The starting design is a helical minibinder of 72 residues, set against an RNA 2',3'-cyclic phosphodiesterase from Vibrio.

Target: MRLFFSLTFDNATKRDLATYQELLCAHGYNGRNTRQDNLHLTLAFIGECTDEHQQKLIDILHQLHSGCDTLRIDRLGSFRQKRSHLIWLGFGNNRALMRVQRELNSALKSQNFPSESKNYTPHITLLRHAIGHASLKEIHIKPRNIHVHSIALMESVYRENKLVYHVVDEIVQ

Starting binder: MTEEELRKEIEELLYEIYKQNHYEFPDSKIGVEMQDRVAKAPKGDKKLRKLFVEFLKELSADELEELYDELL

A model of the two together, with the target as the first chain:
Amino acid sequence: MRLFFSLTFDNATKRDLATYQELLCAHGYNGRNTRQDNLHLTLAFIGECTDEHQQKLIDILHQLHSGCDTLRIDRLGSFRQKRSHLIWLGFGNNRALMRVQRELNSALKSQNFPSESKNYTPHITLLRHAIGHASLKEIHIKPRNIHVHSIALMESVYRENKLVYHVVDEIVQ
Amino acid sequence: MTEEELRKEIEELLYEIYKQNHYEFPDSKIGVEMQDRVAKAPKGDKKLRKLFVEFLKELSADELEELYDELL
Repeated sequence: MRLFFSLTFDNATKRDLATYQELLCAHGYNGRNTRQDNLHLTLAFIGECTDEHQQKLIDILHQLHSGCDTLRIDRLGSFRQKRSHLIWLGFGNNRALMRVQRELNSALKSQNFPSESKNYTPHITLLRHAIGHASLKEIHIKPRNIHVHSIALMESVYRENKLVYHVVDEIVQ
Repeated sequence: MTEEELRKEIEELLYEIYKQNHYEFPDSKIGVEMQDRVAKAPKGDKKLRKLFVEFLKELSADELEELYDELL
């Protein structure tokens, strides 16, 4: 099974996050939206795991001391592709988030699991293959707080030509 | 574009994705497989590029075109 660690959001928050996809469309961006059910913030990608490895990852999850109950959305960002962009939401005042990620990353390293590099950029992916004419800097978003539902170990399953995410285990925030 | 030229172009595009954020590969079946291999690979630019080269040799011409379109 393919596993990753994530911050998760409740359905009301995911609906709020989807309004940023509508904002991008209104400013002339076209691309492939992240499905509302799939809106998340990845903390660490692990990949294909055995049942033994899954149990160790569950143990790591439950041993975390730090938490993150709130995120402050304050910007749009992008990762470059050749002719398109991946557009995402970024966060200000992210000390709690980074503390959780660093603790998780250290625990993963100590048990020889995949861990994130020093270039980790916390983000919620909104739109892939995005093409548009306006600069993202011209699209103003008002800073707002959103509630984090959980820190979770997630399973990624490719089913019926789309990715589906399932919670394996979680620590509610 | 020849298959060899296409593989080289795809290798550079995958490397650029990894340099920005190594878990945001395409979310297709091919992209998911690449992501899994990168996650488990030894770290290092030469090792990563060798992994990309070897992965791309496993793909058919149609799969190469599909992956290329996803990286544009």

All structures and binding verdicts here come from computation, not experiment.

The binder's central loop lays Tyr23 against target Thr42, Phe45 and Tyr120, while its Glu24 and Asp27 pair with target Arg128. Binder helix 2 runs past target Arg2 and Phe45. Helix 1 and the binder's C-terminus meet the target loop around Lys82.

What happens with Y15I and D27E? Binder Tyr15 has no steady contact, while Asp27 forms salt bridges with target Arg32 and Arg128.

Prediction: The modelled interface deteriorates, and the starting design remains the working design. Ile15 makes no steady contact either. Glu27 keeps target Arg128 but loses Arg32, and binder Glu70 loses a backbone hydrogen bond to target His129. These losses may matter, but neither replacement is isolated.

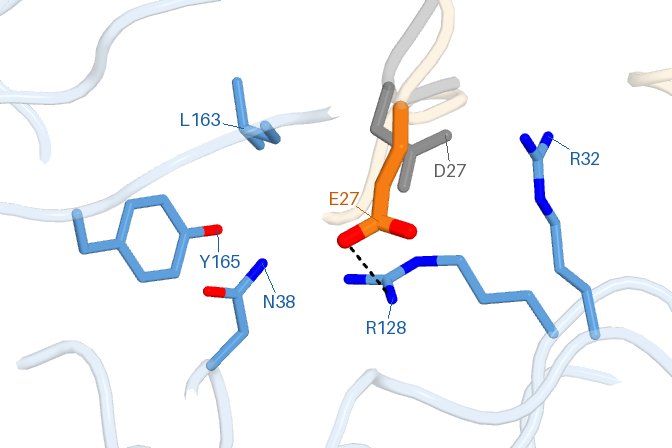
D27E near target Arg32, Arg128 and Leu163, with the old side chain gray, the new one orange and target residues blue. Here and below, any dashes link polar atoms that lie close in one sampled model; the text goes by what most predictions agree on, which may be fewer bonds.

How does a candidate with I17T, D27E, K40Y and E70D fare? Binder Ile17 grazes target Gln81, and Asp27 bridges the same arginines. Lys40 hydrogen-bonds to the backbone of target Glu48, and Glu70's backbone bonds to target Gln81 and His129.

Prediction: It is expected to bind more tightly and becomes the working design. Tyr40 rests on target Pro114, and binder Val32 gains target Leu163. Thr17 has no steady partner, Asp70 keeps only the His129 bond, and Glu27 again loses Arg32. Added nonpolar contact may explain the gain; D27E evidently does not decide the outcome alone.

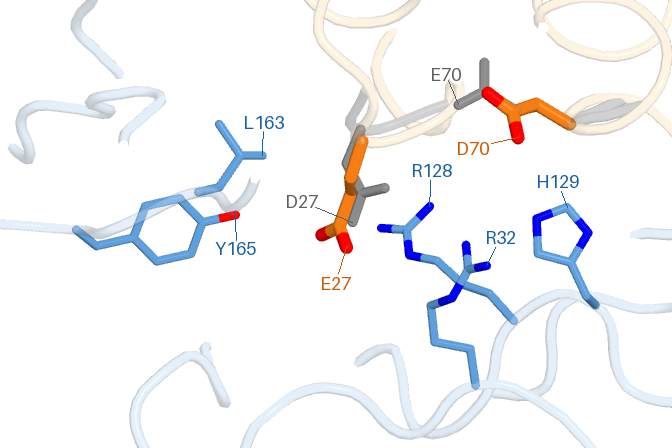
D27E and E70D with target Arg32, Arg128, His129 and Leu163.

What about I10A and V32Q? Binder Ile10 has no steady contact, and Val32 lies against target Arg2 and Leu163.

Prediction: The modelled interface improves, and both replacements carry forward. Gln32 keeps that packing and hydrogen-bonds to target Arg2, which binder Gln35 stops doing. Binder Tyr23 gains target His123, while Ala10 stays off the interface. Glutamine plausibly suits a site offering both a greasy surface and a hydrogen-bond donor.

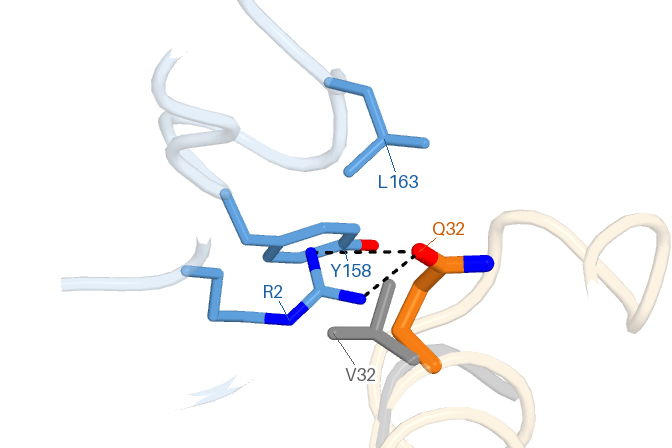
V32Q beside target Arg2, Tyr158 and Leu163.

What follows from E9K, E27D, A39L and Y40K? Binder Glu9 pairs with target Lys82, and Glu27 with target Arg128. Ala39 sits against target Phe45 and Pro114, while Tyr40 touches that proline and bonds to the backbone of target Ile46.

Prediction: The candidate is expected to bind far more weakly, with no reliable placement, and is dropped. Lys9 could repel target Lys82, and leucine may crowd the space alanine fills.

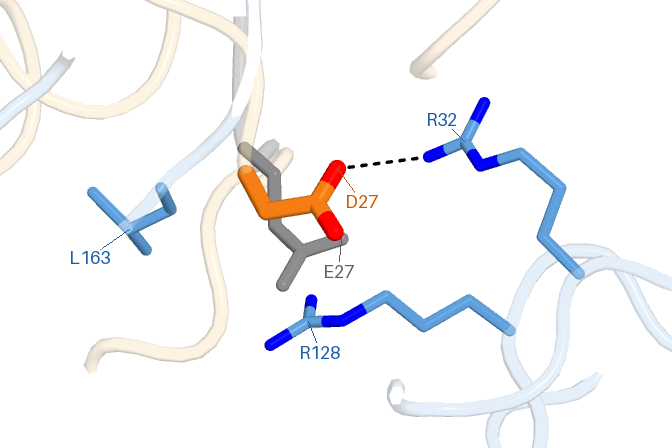
E27D near target Arg32, Arg128 and Leu163.

And E9K with K29Q? Binder Glu9 has its salt bridge to target Lys82, and Lys29 leans on target Tyr158.

Prediction: Modelled affinity falls sharply, with no dependable pose, so the working design stands. The shared charge reversal at position 9 is a reasonable suspect, though K29Q may contribute.

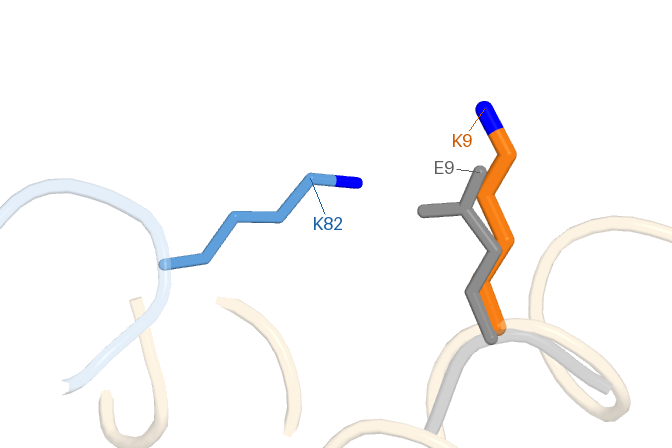
E9K near target Lys82, with the candidate laid onto the earlier design's pose.

What do N21K, Y40H and L72D do? Binder Asn21 touches target Phe79, and Tyr40 meets target Ile46 and Pro114. The terminal Leu72 packs against target Lys82 and Arg83, and its backbone hydrogen-bonds along that loop through Ser84.

Prediction: They are expected to reduce affinity greatly and are discarded. No convincing complex emerges. Aspartate might seem to suit a basic loop, but it probably cannot reproduce leucine's fit against those long side chains.

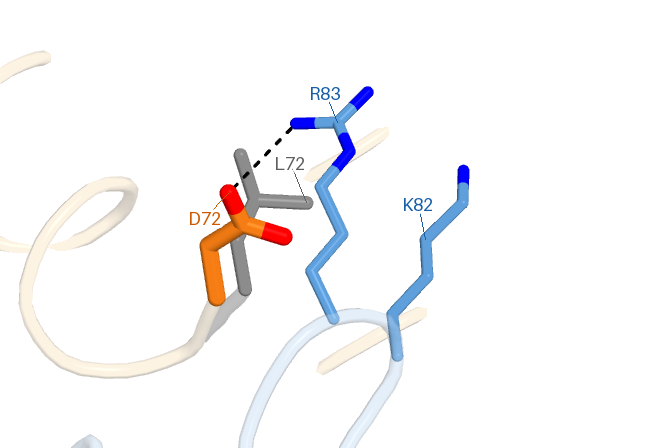
L72D beside target Lys82 and Arg83.

How does the binder respond to L13F, N21Y and K29L? Its Leu13 contacts target Lys82, Asn21 target Phe79, and Lys29 target Tyr158.

Prediction: The modelled interface deteriorates severely, and the candidate is set aside. The new rings may be too bulky, but without a trustworthy pose the cause stays open.

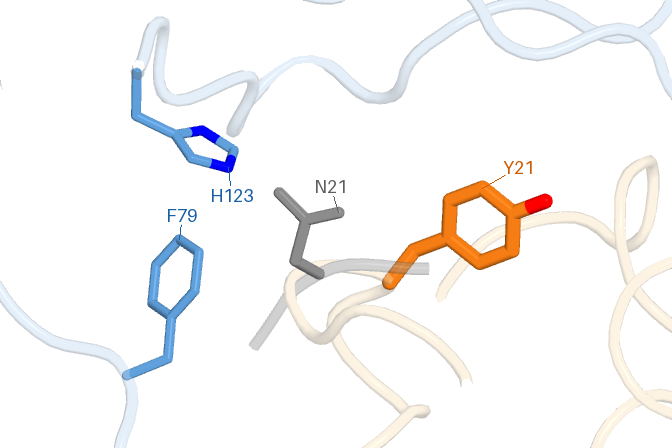
N21Y near target Phe79 and His123, with the candidate laid onto the earlier design's pose.

What comes of E27D, Y68F and L72I? Binder Glu27 pairs with target Arg128 and touches Leu163, Tyr68 brushes target Lys82, and Leu72 holds the target's Lys82–Ser84 loop.

Prediction: Binding is expected to be much weaker, and nothing carries forward. Asp27 regains target Arg32 but gives up its packing, and Phe68 has no steady contact. Ile72 loses packing with target Arg83 and the backbone bond to Lys82, which binder Leu13 also leaves. A looser hold on this loop may outweigh the recovered salt bridge.

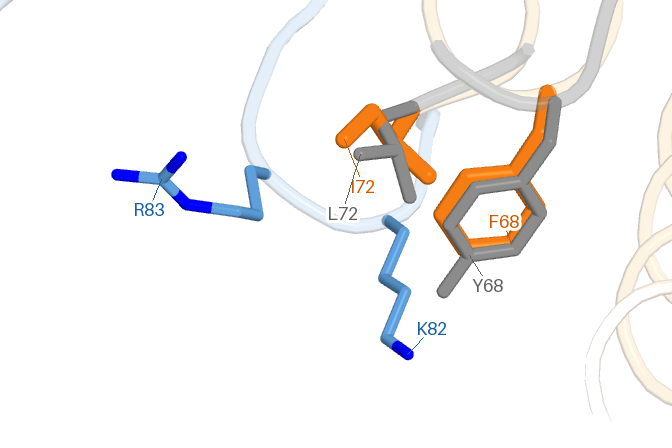
L72I and Y68F near target Lys82 and Arg83.

What is the effect of L71F and L72V? Binder Leu71 skims target Gln81 and Lys82, next to Leu72's backbone bonds with the target loop.

Prediction: The modelled interface deteriorates markedly, so both leucines stay. Phe71 makes only glancing contacts. Val72 still touches target Lys82 but loses the backbone bonds, suggesting that side-chain shape here helps position the main chain.

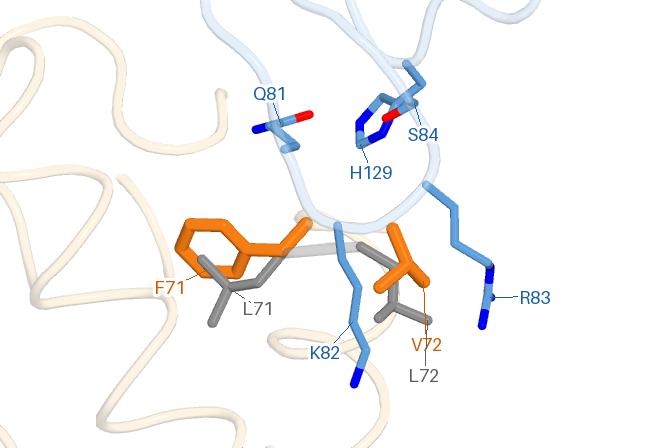
L72V and L71F along target Gln81 to Ser84 and His129.

Where do E9K, Y23D, Q32V and Y40K lead? Binder Glu9 pairs with target Lys82, and Tyr23 nestles among target Thr42, Phe45, Glu116 and His123. Gln32 bonds to target Arg2, and Tyr40 meets target Ile46 and Pro114.

Prediction: This candidate is expected to bind far more weakly and is abandoned, lacking a credible pose. Beyond the recurring charge reversal, Asp23 removes an aromatic ring and could bring negative charge near target Glu116.

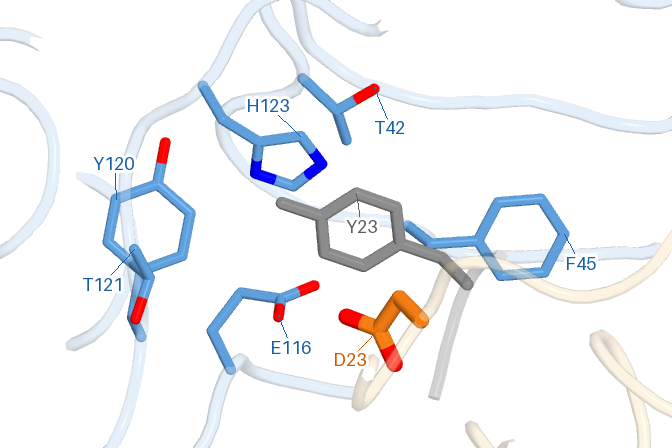
Y23D among target Thr42, Phe45, Glu116, Tyr120 and His123.

How do E27Q, D36K and L72M play out? Binder Glu27 pairs with target Arg128. Asp36 pairs with target Arg2 but lies near the like-charged Glu48, and Leu72 grips the target's Lys82 loop.

Prediction: They are expected to reduce affinity steeply, and the working design is unchanged. The placement is uncertain. Losing the acids that face target arginines may cost more than any relief near Glu48 repays.

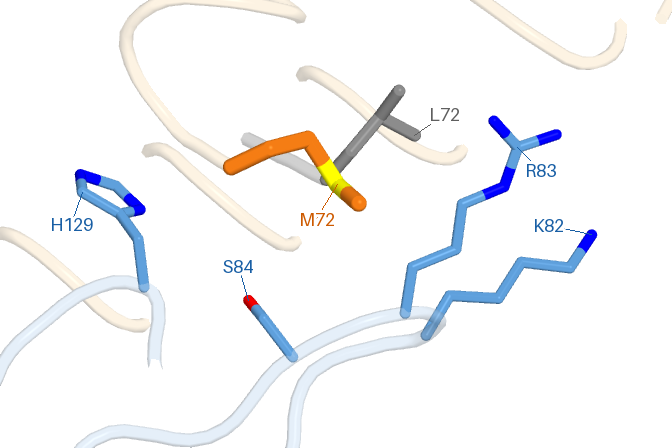
L72M near target Lys82, Arg83, Ser84 and His129.

What about Y23M, S28F, D36E and D70E? Binder Tyr23 fills the site by target Phe45, and Asp36 pairs with target Arg2. Ser28 grazes target Tyr158, and Asp70 lightly meets target Gln81 and His129.

Prediction: The modelled interface deteriorates drastically, with no settled pose, and all are rejected. Charges are preserved, so shape may be responsible: methionine, like aspartate, lacks tyrosine's flat ring.

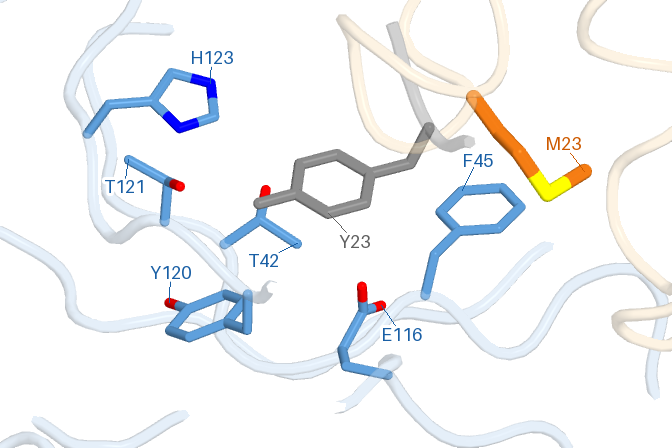
Y23M among target Thr42, Phe45, Glu116, Tyr120 and His123.

What happens with R7I, H22P and I30T? Binder Arg7 and Ile30 have no steady contacts, while His22 touches and hydrogen-bonds to target Glu116.

Prediction: The candidate is expected to bind more tightly and becomes the working design. Ile7 and Thr30 remain off the interface, and Pro22 packs against target Glu116 and Asn119. Binder Asn21 gains a bond to the backbone of target Thr121, Tyr23 trades target His123 for Ala44, and Glu27 now reaches target Arg32. Proline may stiffen the loop in a useful shape, although its effect is not isolated.

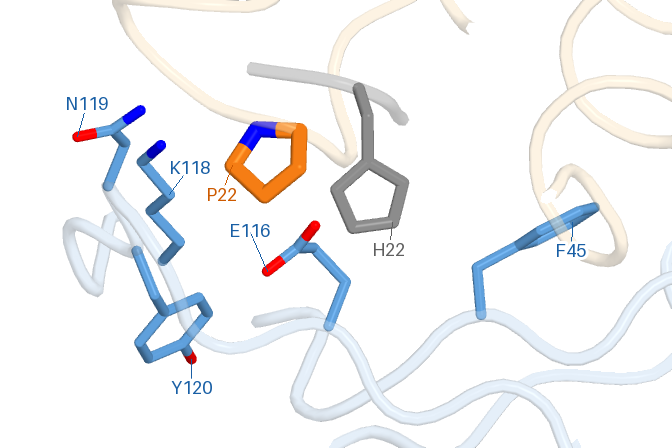
H22P near target Phe45, Glu116, Asn119 and Tyr120.

How do E27I and L72F fare? Binder Glu27 bridges target Arg32 and Arg128, and Leu72 lies against target Lys82 with backbone bonds to Arg83 and Ser84.

Prediction: Computed binding is far weaker, so neither is kept. Ile27 retains packing but cannot form salt bridges. Phe72 loses the bond to target Arg83 and gains one to His129. Binder Phe25 gains a backbone bond to target Arg128, but Asn21 loses target Thr121 and Glu24 packs less. Lost charge pairing and a shifted terminus probably both contribute.

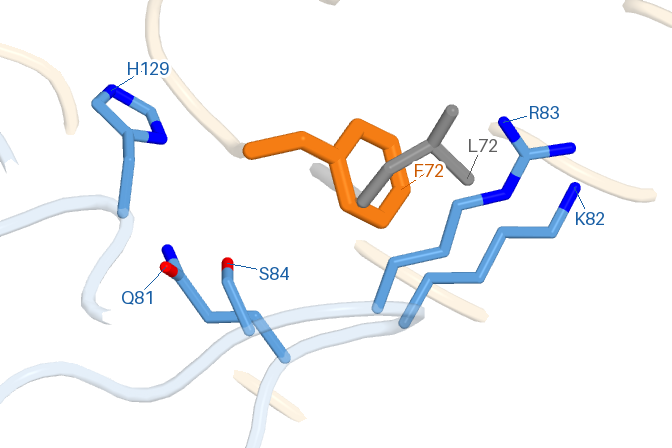
L72F along target Gln81 to Ser84 and His129.

What do L13P, S28L and L72K bring? Binder Leu13 and Leu72 both touch target Lys82, while Ser28 brushes target Tyr158.

Prediction: The modelled interface deteriorates heavily, no reliable pose is found, and the working design stays. Proline may disrupt helix 1, and Lys72 would face a positively charged target loop.

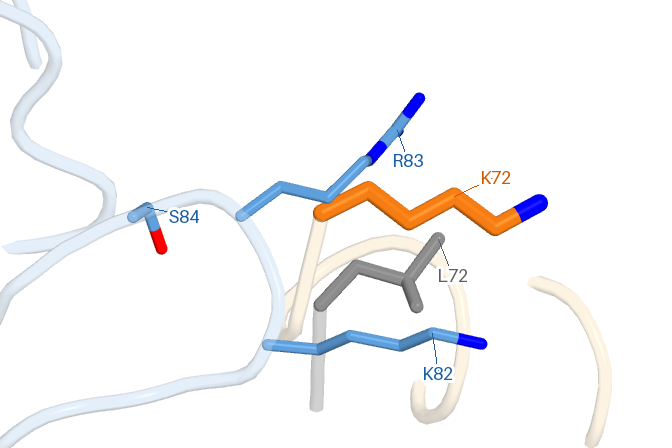
L72K near target Lys82, Arg83 and Ser84, with the candidate laid onto the earlier design's pose.

The best design overall carries R7I, I10A, I17T, H22P, D27E, I30T, V32Q, K40Y and E70D. Its interface is confidently modelled, and it is predicted to bind far more tightly than the start.

Final binder: MTEEELIKEAEELLYETYKQNPYEFPESKTGQEMQDRVAYAPKGDKKLRKLFVEFLKELSADELEELYDDLL

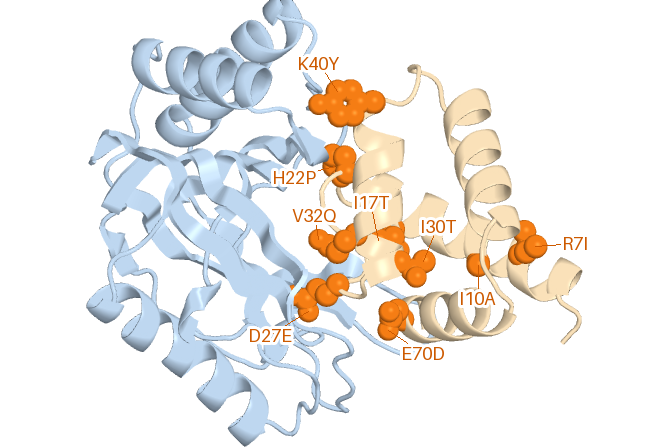
The final complex, with the target pale blue, the binder pale orange and changed side chains as orange spheres.

The predictions favor a binder loop with proline at 22, tyrosine at 23 against target Phe45 and Tyr120, and acids at 24 and 27 facing target Arg128 and Arg32. In helix 2, they favor Gln32 and Asp36 toward target Arg2, with small Ala39 and aromatic Tyr40 by target Pro114. Around target Lys82, they favor binder Glu9, Leu13 and a terminal Leu72 whose backbone bonds to the target loop.

They disfavor positive charge opposite the target's basic residues, loss of the ring at 23, and every replacement tried at 72, even similar hydrophobic ones. Because replacements always came in groups, these position-by-position preferences remain inferences.